# Tuning a helical minibinder against a Bacteroides DUF1016 protein

The surface this binder covers on its target, a DUF1016 family protein from Bacteroides, consists of two helical stretches and nearby loops. It mixes exposed backbone and small side chains with hydrophobic and charged residues.

Target sequence: MNMPDNCRYVSRKLRIGICDDPDPAKNPAYLAEFDETQWIGIIENPRTKNIGFYAIDHYLRFKKNQRQCDGLLHYENKLIFVELKDRQATGWLGDGCKQLIATIMYFKENSSLKNFNVVTACICNKQRPFFHSNYSASVQEFKDITGVKLQVQQVINIE

Starting binder, 82 residues: ETELEKMMKKIFKTIKKIVKLLLKNGVSIETLRKMGKKLYKKGKKKAGDDKEARLIVAEVYDGFLEYADKKEEEQEEEEKKQ

In silico complex, binder last:
């Protein structure tokens, strides 16, 4: 997959939001540069790299009943699978992991990951913004299943 | 709300009840952590190659540790007020 030619959104801003519309709108995820109160995920981009974002609905729109994450971030030769949550209730982490796993396995089966030197995943939960060491068993299990490192935090750091 | 979220809510409600009862009967938070780790290892072994079960076991253990940490903080705050 060539992300620059297929990116839905592009930004070089220092801070960029990743948004999802609340029910019932159900619009695909998107990047935002204003109104930080609506941001579910936060991209910190101190070196102003060119960030591409691809909403999975635009890529996998023809697949019915398939679990999928909300989007993909791309910069340089790096790819980050992104799941957005806005929940306090328990079970959000396991649910997010299932959506990311399904998407990652789809890309692996189609040999779409070979062209990236770093592939990671992130679950951003607006209501649980901080990293906690308490996710360590879930993060390890995700890695064992996918071979991909998972981060569970609202902030995605671009380096 | 998903089926997984419903199941996790029930599991954690039960876990919190058990932890509160054991603390009330003098079981230390350190002992609870040891019991939780032992149950985590057993649950992981029982799940085997079932990826969904493995994720559930991991999330339950992570949530238990979060709750244990919360209870430890509450005990420390009560001691400060005396």
């Amino acid at each position: 997959m060539n992300m620059p030619d297929n990116c839905r959104y592009v930004s070089r801003k220092l801070r960029i939001g990743i948004c999802d519309d609340p029910d019932p709108a159900k619009n695909p995820a998107y990047l935002a540069e204003f109104d930080e109160t609506q941001w579910i995920g936060i991209i910190e981009n101190p070196r102003t790299k060119n960030i591409g974002f691809y909403a999975i609905d635009h890529y996998l729109r023809f697949k019915k009943n398939q679990r999928q994450c909300d989007g993909l971030l791309h910069y340089e030769n790096k790819l980050i699978f992104v799941e957005l949550k806005d929940r306090q209730a328990t079970g959000w982490l396991g649910d997010g992991c299932k959506q990311l796993i399904a998407t990652i396995m789809y890309f692996k089966e189609n040999s779409s990951l070979k062209n990236f030197n770093v592939v990671t995943a992130c679950i951003c939960n607006k209501q649980r913004p901080f990293f906690h060491s308490n996710y360590s068993a879930s993060v390890q299990e995700f890695k064992d299943i996918t071979g991909v490192k998972l981060q569970v935090q609202q902030v995605i750091n671009i380096e | 709300e998903t089926e997984l979220e419903k199941m996790m809510k029930k599991i954690f409600k039960t876990i919190k009840k058990i932890v509160k009862l054991l603390l009330k009967n003098g079981v230390s938070i350190e002992t609870l952590r040891k019991m939780g780790k032992k149950l985590y290892k057993k649950g992981k072994k029982k799940a085997g190659d079932d990826k969904e079960a493995r994720l559930i076991v991991a999330e339950v253990y992570d949530g238990f540790l979060e709750y244990a940490d919360k209870k430890e903080e509450e005990q420390e705050e009560e001691e400060k007020k005396q």

The binder's helix 1 lies against target R87, T90 and G91, while helix 3 spans the target stretches from G91 to K98 and from N134 to I145. All structures and effects on binding here are computed predictions, not measurements. Each round tests one swap in the binder against the running best.

## Round 1: E52K

The predicted call on E52K is sharply reduced binding. Binder E52, on helix 3, rests against target K98, and with lysine there the complex has no reliable predicted arrangement. Putting a positive charge beside K98 probably turns attraction into repulsion. E52 stays.

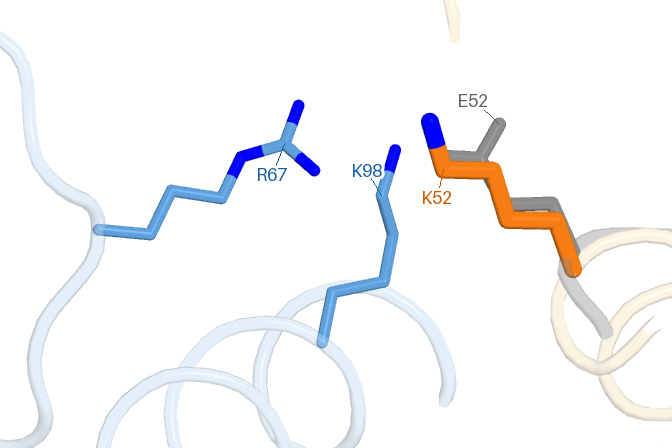
E52K overlaid on the earlier pose, with the old side chain gray, the new one orange, and target R67 and K98 blue. Here and below, any dashes link polar atoms that lie close in one sampled model; the text goes by what most predictions agree on, which may be fewer bonds.

## Round 2: F12M

The F12M variant underperforms the running best in predicted binding. On helix 1, F12 sits against target T90, which methionine only grazes, and binder E5 also loses its packing against target R87. The ring may fill this spot better in the starting design. The swap is dropped.

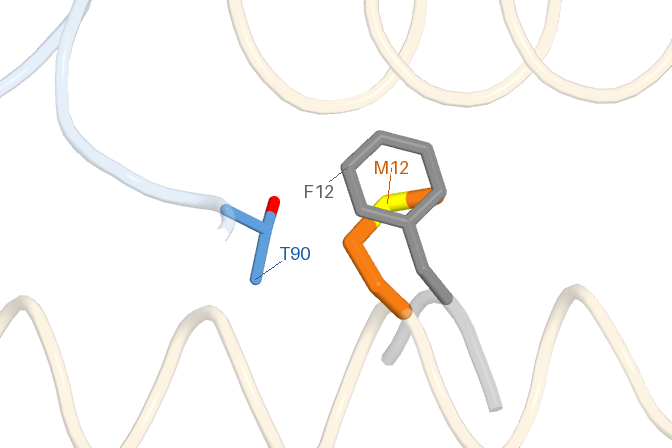
F12M beside target T90.

## Round 3: D62M

With D62M, the binder is predicted to hold the target far less tightly. D62, on helix 3, nestles against target N134, Y135 and A137, and hydrogen bonds to the backbone of A137 and S138 and to the S138 side chain. Methionine gives no dependable docking, probably because it cannot replace the carboxylate in that network. D62 stays.

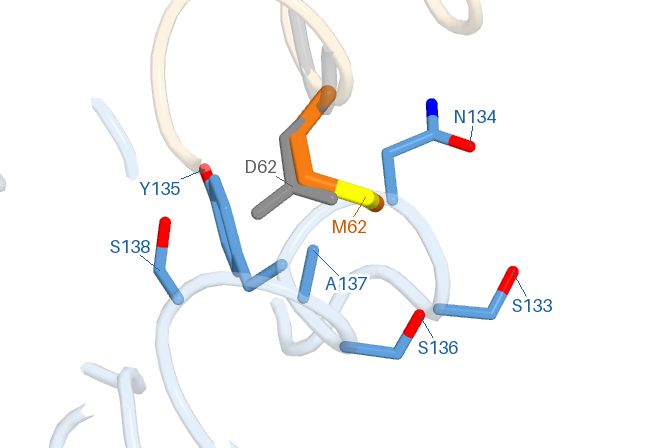
D62M overlaid on the earlier pose, with target S133 through S138.

## Round 4: Y61H

The Y61H variant is modelled as a weaker binder than the running best. Tyrosine and histidine at this helix 3 position both just brush target A137, so the local contacts do not explain the drop. Farther away, binder E5 again stops packing against target R87. Y61 is retained.

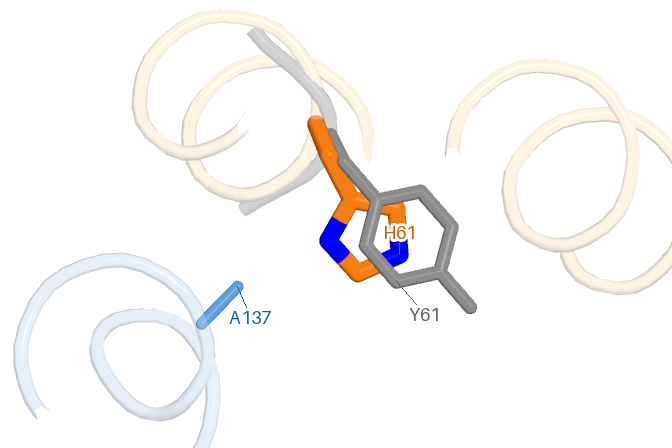
Y61H near target A137.

## Round 5: E59D

E59D is expected to weaken binding. From helix 3, E59 hydrogen bonds to the backbone of target G91 and G94 and lies against G91 and L93. Aspartate keeps only the G94 bond, presumably because it is one carbon shorter. Elsewhere, binder T2 gains a hydrogen bond to target D95, while binder E5 loses its packing with target R87. E59 stays.

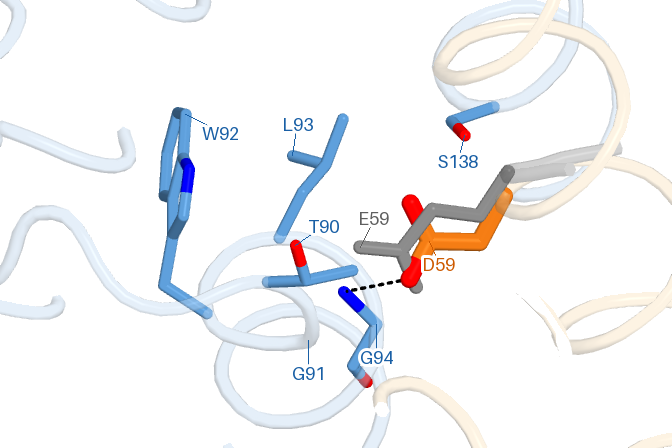
E59D with target T90 through G94 and S138.

## Round 6: L4Q

For L4Q, the computed outcome is a binder likely tighter than the running best. L4, on helix 1, only skims target G91, D95 and K98. Glutamine settles against G91, G94 and D95 and hydrogen bonds to K98, and binder E5 no longer sits close to the like charge of target D95. An amide plausibly suits this polar patch better than leucine does. L4Q is carried forward.

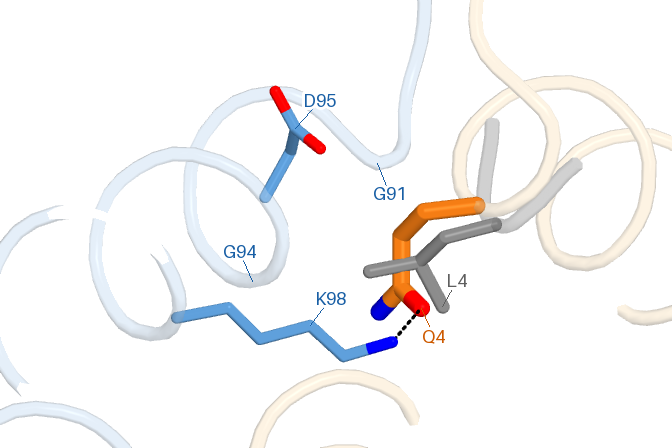
L4Q with target G91, G94, D95 and K98.

## Round 7: V60S

For V60S, the predicted call is enhanced binding. Neither valine nor serine at this helix 3 position makes a lasting contact with the target, so contacts cannot account for the gain. A change in how the binder's own helices sit together is one guess. V60S joins L4Q in the running best.

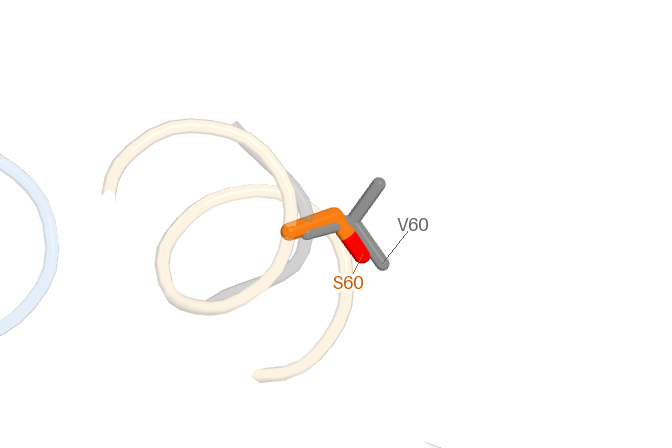
V60S, with no target residue near enough to be drawn.

## Round 8: A58E

The A58E variant's predicted binding falls far short of the running best. A58, on helix 3, puts its methyl group against target A137, and glutamate leaves the binder without a credible placement. Crowding is a likely cause, and repulsion from nearby target E141 may add to it. A58 stays.

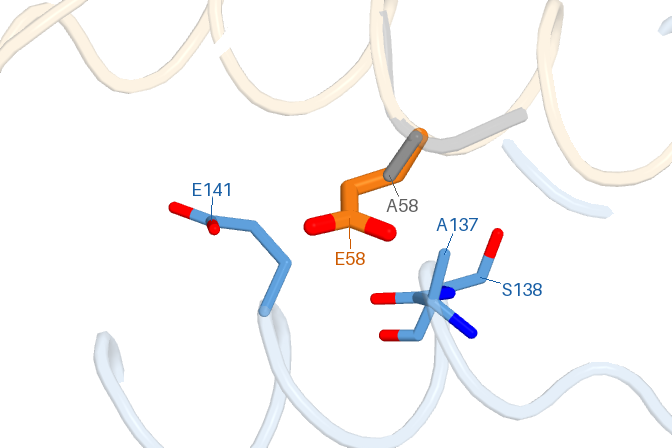
A58E overlaid on the earlier pose, with target A137, S138 and E141.

## Round 9: K9S

With K9S, the modelled binder appears to bind about as tightly as before. K9, on helix 1, has only glancing contact with target T90 in the running best. Serine makes a backbone hydrogen bond to T90, and binder D62 adds one to the backbone of target S136. The extra bonds bring no clear benefit, and K9 is kept.

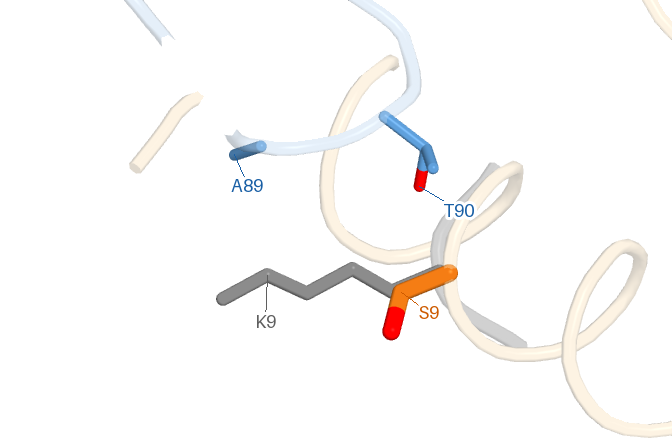
K9S beside target A89 and T90.

## Round 10: E5Q

The E5Q variant is predicted to be a much weaker binder than the running best. E5, on helix 1, forms a salt bridge with target R87 and touches G91, whereas glutamine holds no consistent contact.

The changes spread: binder Q4 comes away from target G91, G94 and D95, binder K9 ends up near the like charge of target K98, and binder L65 meets target N134. Since glutamine is about the same size but neutral, the salt bridge probably holds helix 1 in position. E5 stays.

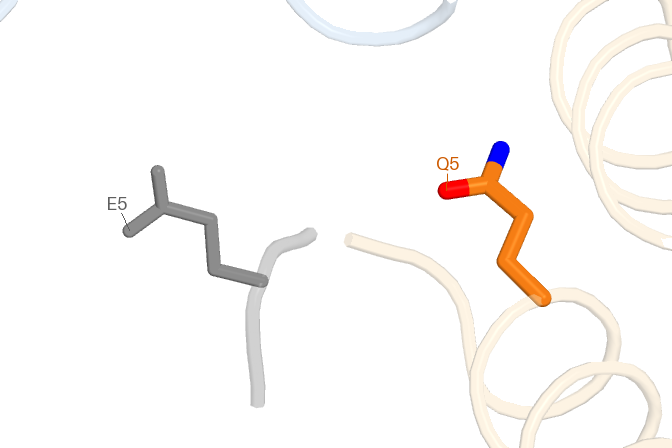
E5Q with the old binder overlaid on the new pose and no target residue near enough to be drawn.

## Round 11: Q4Y

Q4Y strengthens predicted binding. Tyrosine keeps glutamine's contacts with target G91, G94 and D95, and trades the hydrogen bond to K98 for packing against it. Glycines leave a flat stretch of backbone exposed, which a broad ring may cover well.

Binder T2 also gains a hydrogen bond to target D95. The improvement comes even though binder E5 is close to D95 again, binder M8 leaves target T90, and binder E59 loses its bond to the backbone of target G91. Y4 is carried forward with S60.

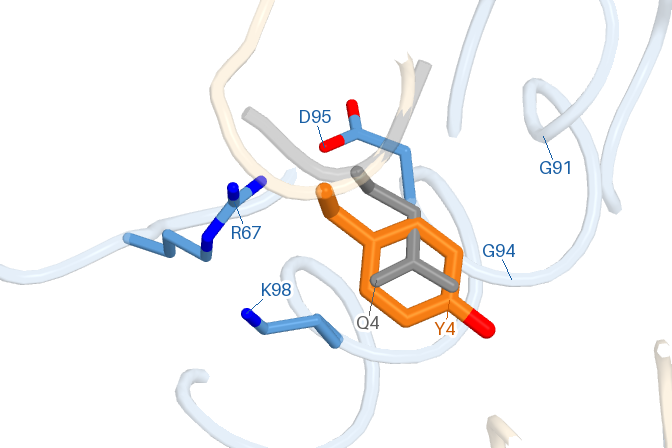
Q4Y with target R67, G91, G94, D95 and K98.

## Round 12: E66N

For E66N, the computed outcome is a binder likely on par with the running best. Both side chains reach from helix 3 to touch and hydrogen bond with target N134. The starting salt bridge from E66 to target R128 is already absent, which may be why the charge seems dispensable. E66 is kept.

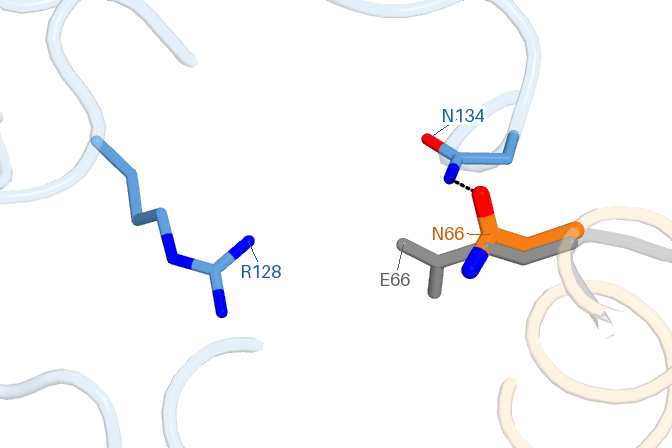
E66N with target R128 and N134.

## Round 13: Y61K

The prediction for Y61K is greatly reduced binding. Lysine makes fuller contact with target A137 than tyrosine does, and binder E5 now presses against target D95. That meeting of two acids could hurt, but it does not explain the histidine result. One inference that fits both swaps is that tyrosine supports the binder's own fold. Y61 stays.

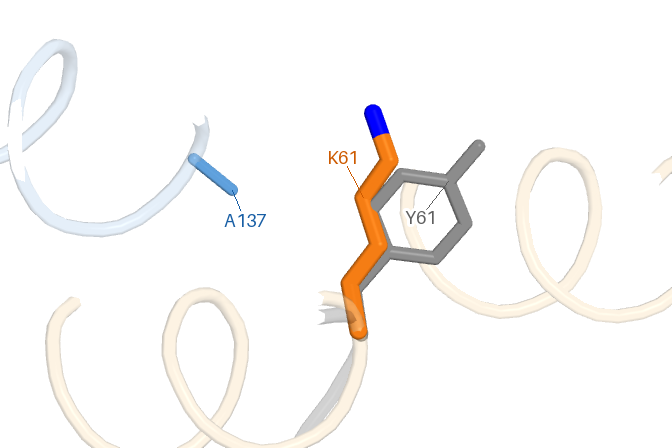
Y61K near target A137.

## Round 14: F12M

The F12M variant, now made alongside Y4 and S60, roughly parallels the running best in predicted binding. This time methionine rests against target T90 as phenylalanine does, and binder E59 regains its bond to the backbone of target G91. Keeping the T90 contact may explain the difference from round 2: a swap's effect can depend on the rest of the design. F12 is kept.

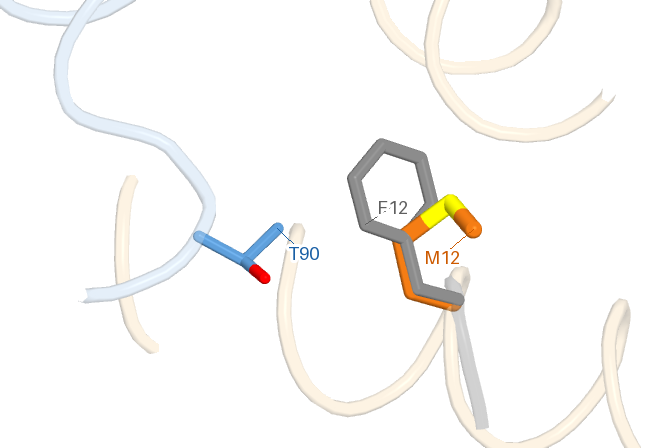
F12M beside target T90.

## Round 15: A58F

With A58F, the binder is expected to bind far less tightly. Binder A58 now fits against both target A137 and E141, and phenylalanine yields no trustworthy complex. With an acidic and an aromatic replacement both faring badly, lack of room is the simplest inference. A58 stays.

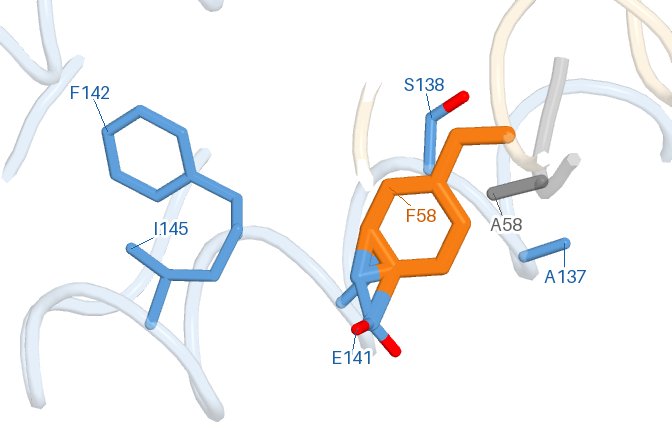
A58F with target A137, S138, E141, F142 and I145.

## What this target wants from a binder

The overall best is the round 11 design, which carries L4Y and V60S relative to the start. Its predicted binding is far better than the starting binder's, and its interface is modelled with confidence.

Final binder: ETEYEKMMKKIFKTIKKIVKLLLKNGVSIETLRKMGKKLYKKGKKKAGDDKEARLIVAESYDGFLEYADKKEEEQEEEEKKQ

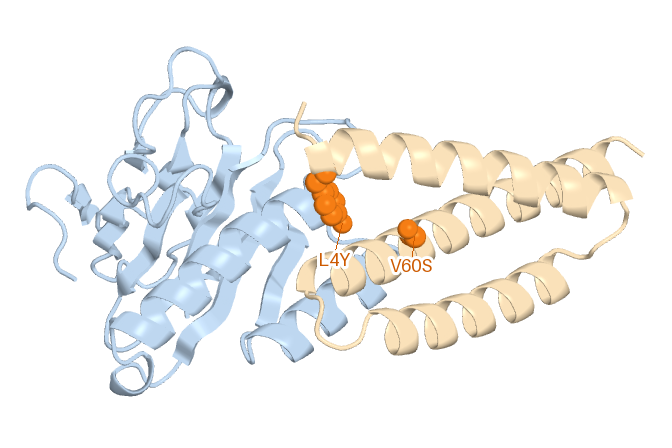
The final complex, with the target pale blue, the binder pale orange, and side chains that differ from the start as orange spheres.

On binder helix 1, the predictions favor tyrosine at position 4 to cover target G91, G94, D95 and K98, with glutamine next best, and glutamate at 5 to pair with target R87. Position 12 seems to need a hydrophobic side chain that reaches target T90.

On helix 3, they favor glutamate at 52 opposite target K98, a small residue at 58 against target A137, glutamate's full reach at 59 toward target G91 and G94, and aspartate at 62 to bond with target A137 and S138. Serine at 60 and tyrosine at 61 are preferred despite little or no target contact. Binder R54 pairs with target E141, and binder L55 covers target C97, I101 and I145, though neither position is tested. Positions 9 and 66 tolerate the polar swaps tried.

The predictions argue most strongly against lysine at 52 or 61, added bulk at 58, neutralizing E5, and replacing D62 with a hydrophobic side chain.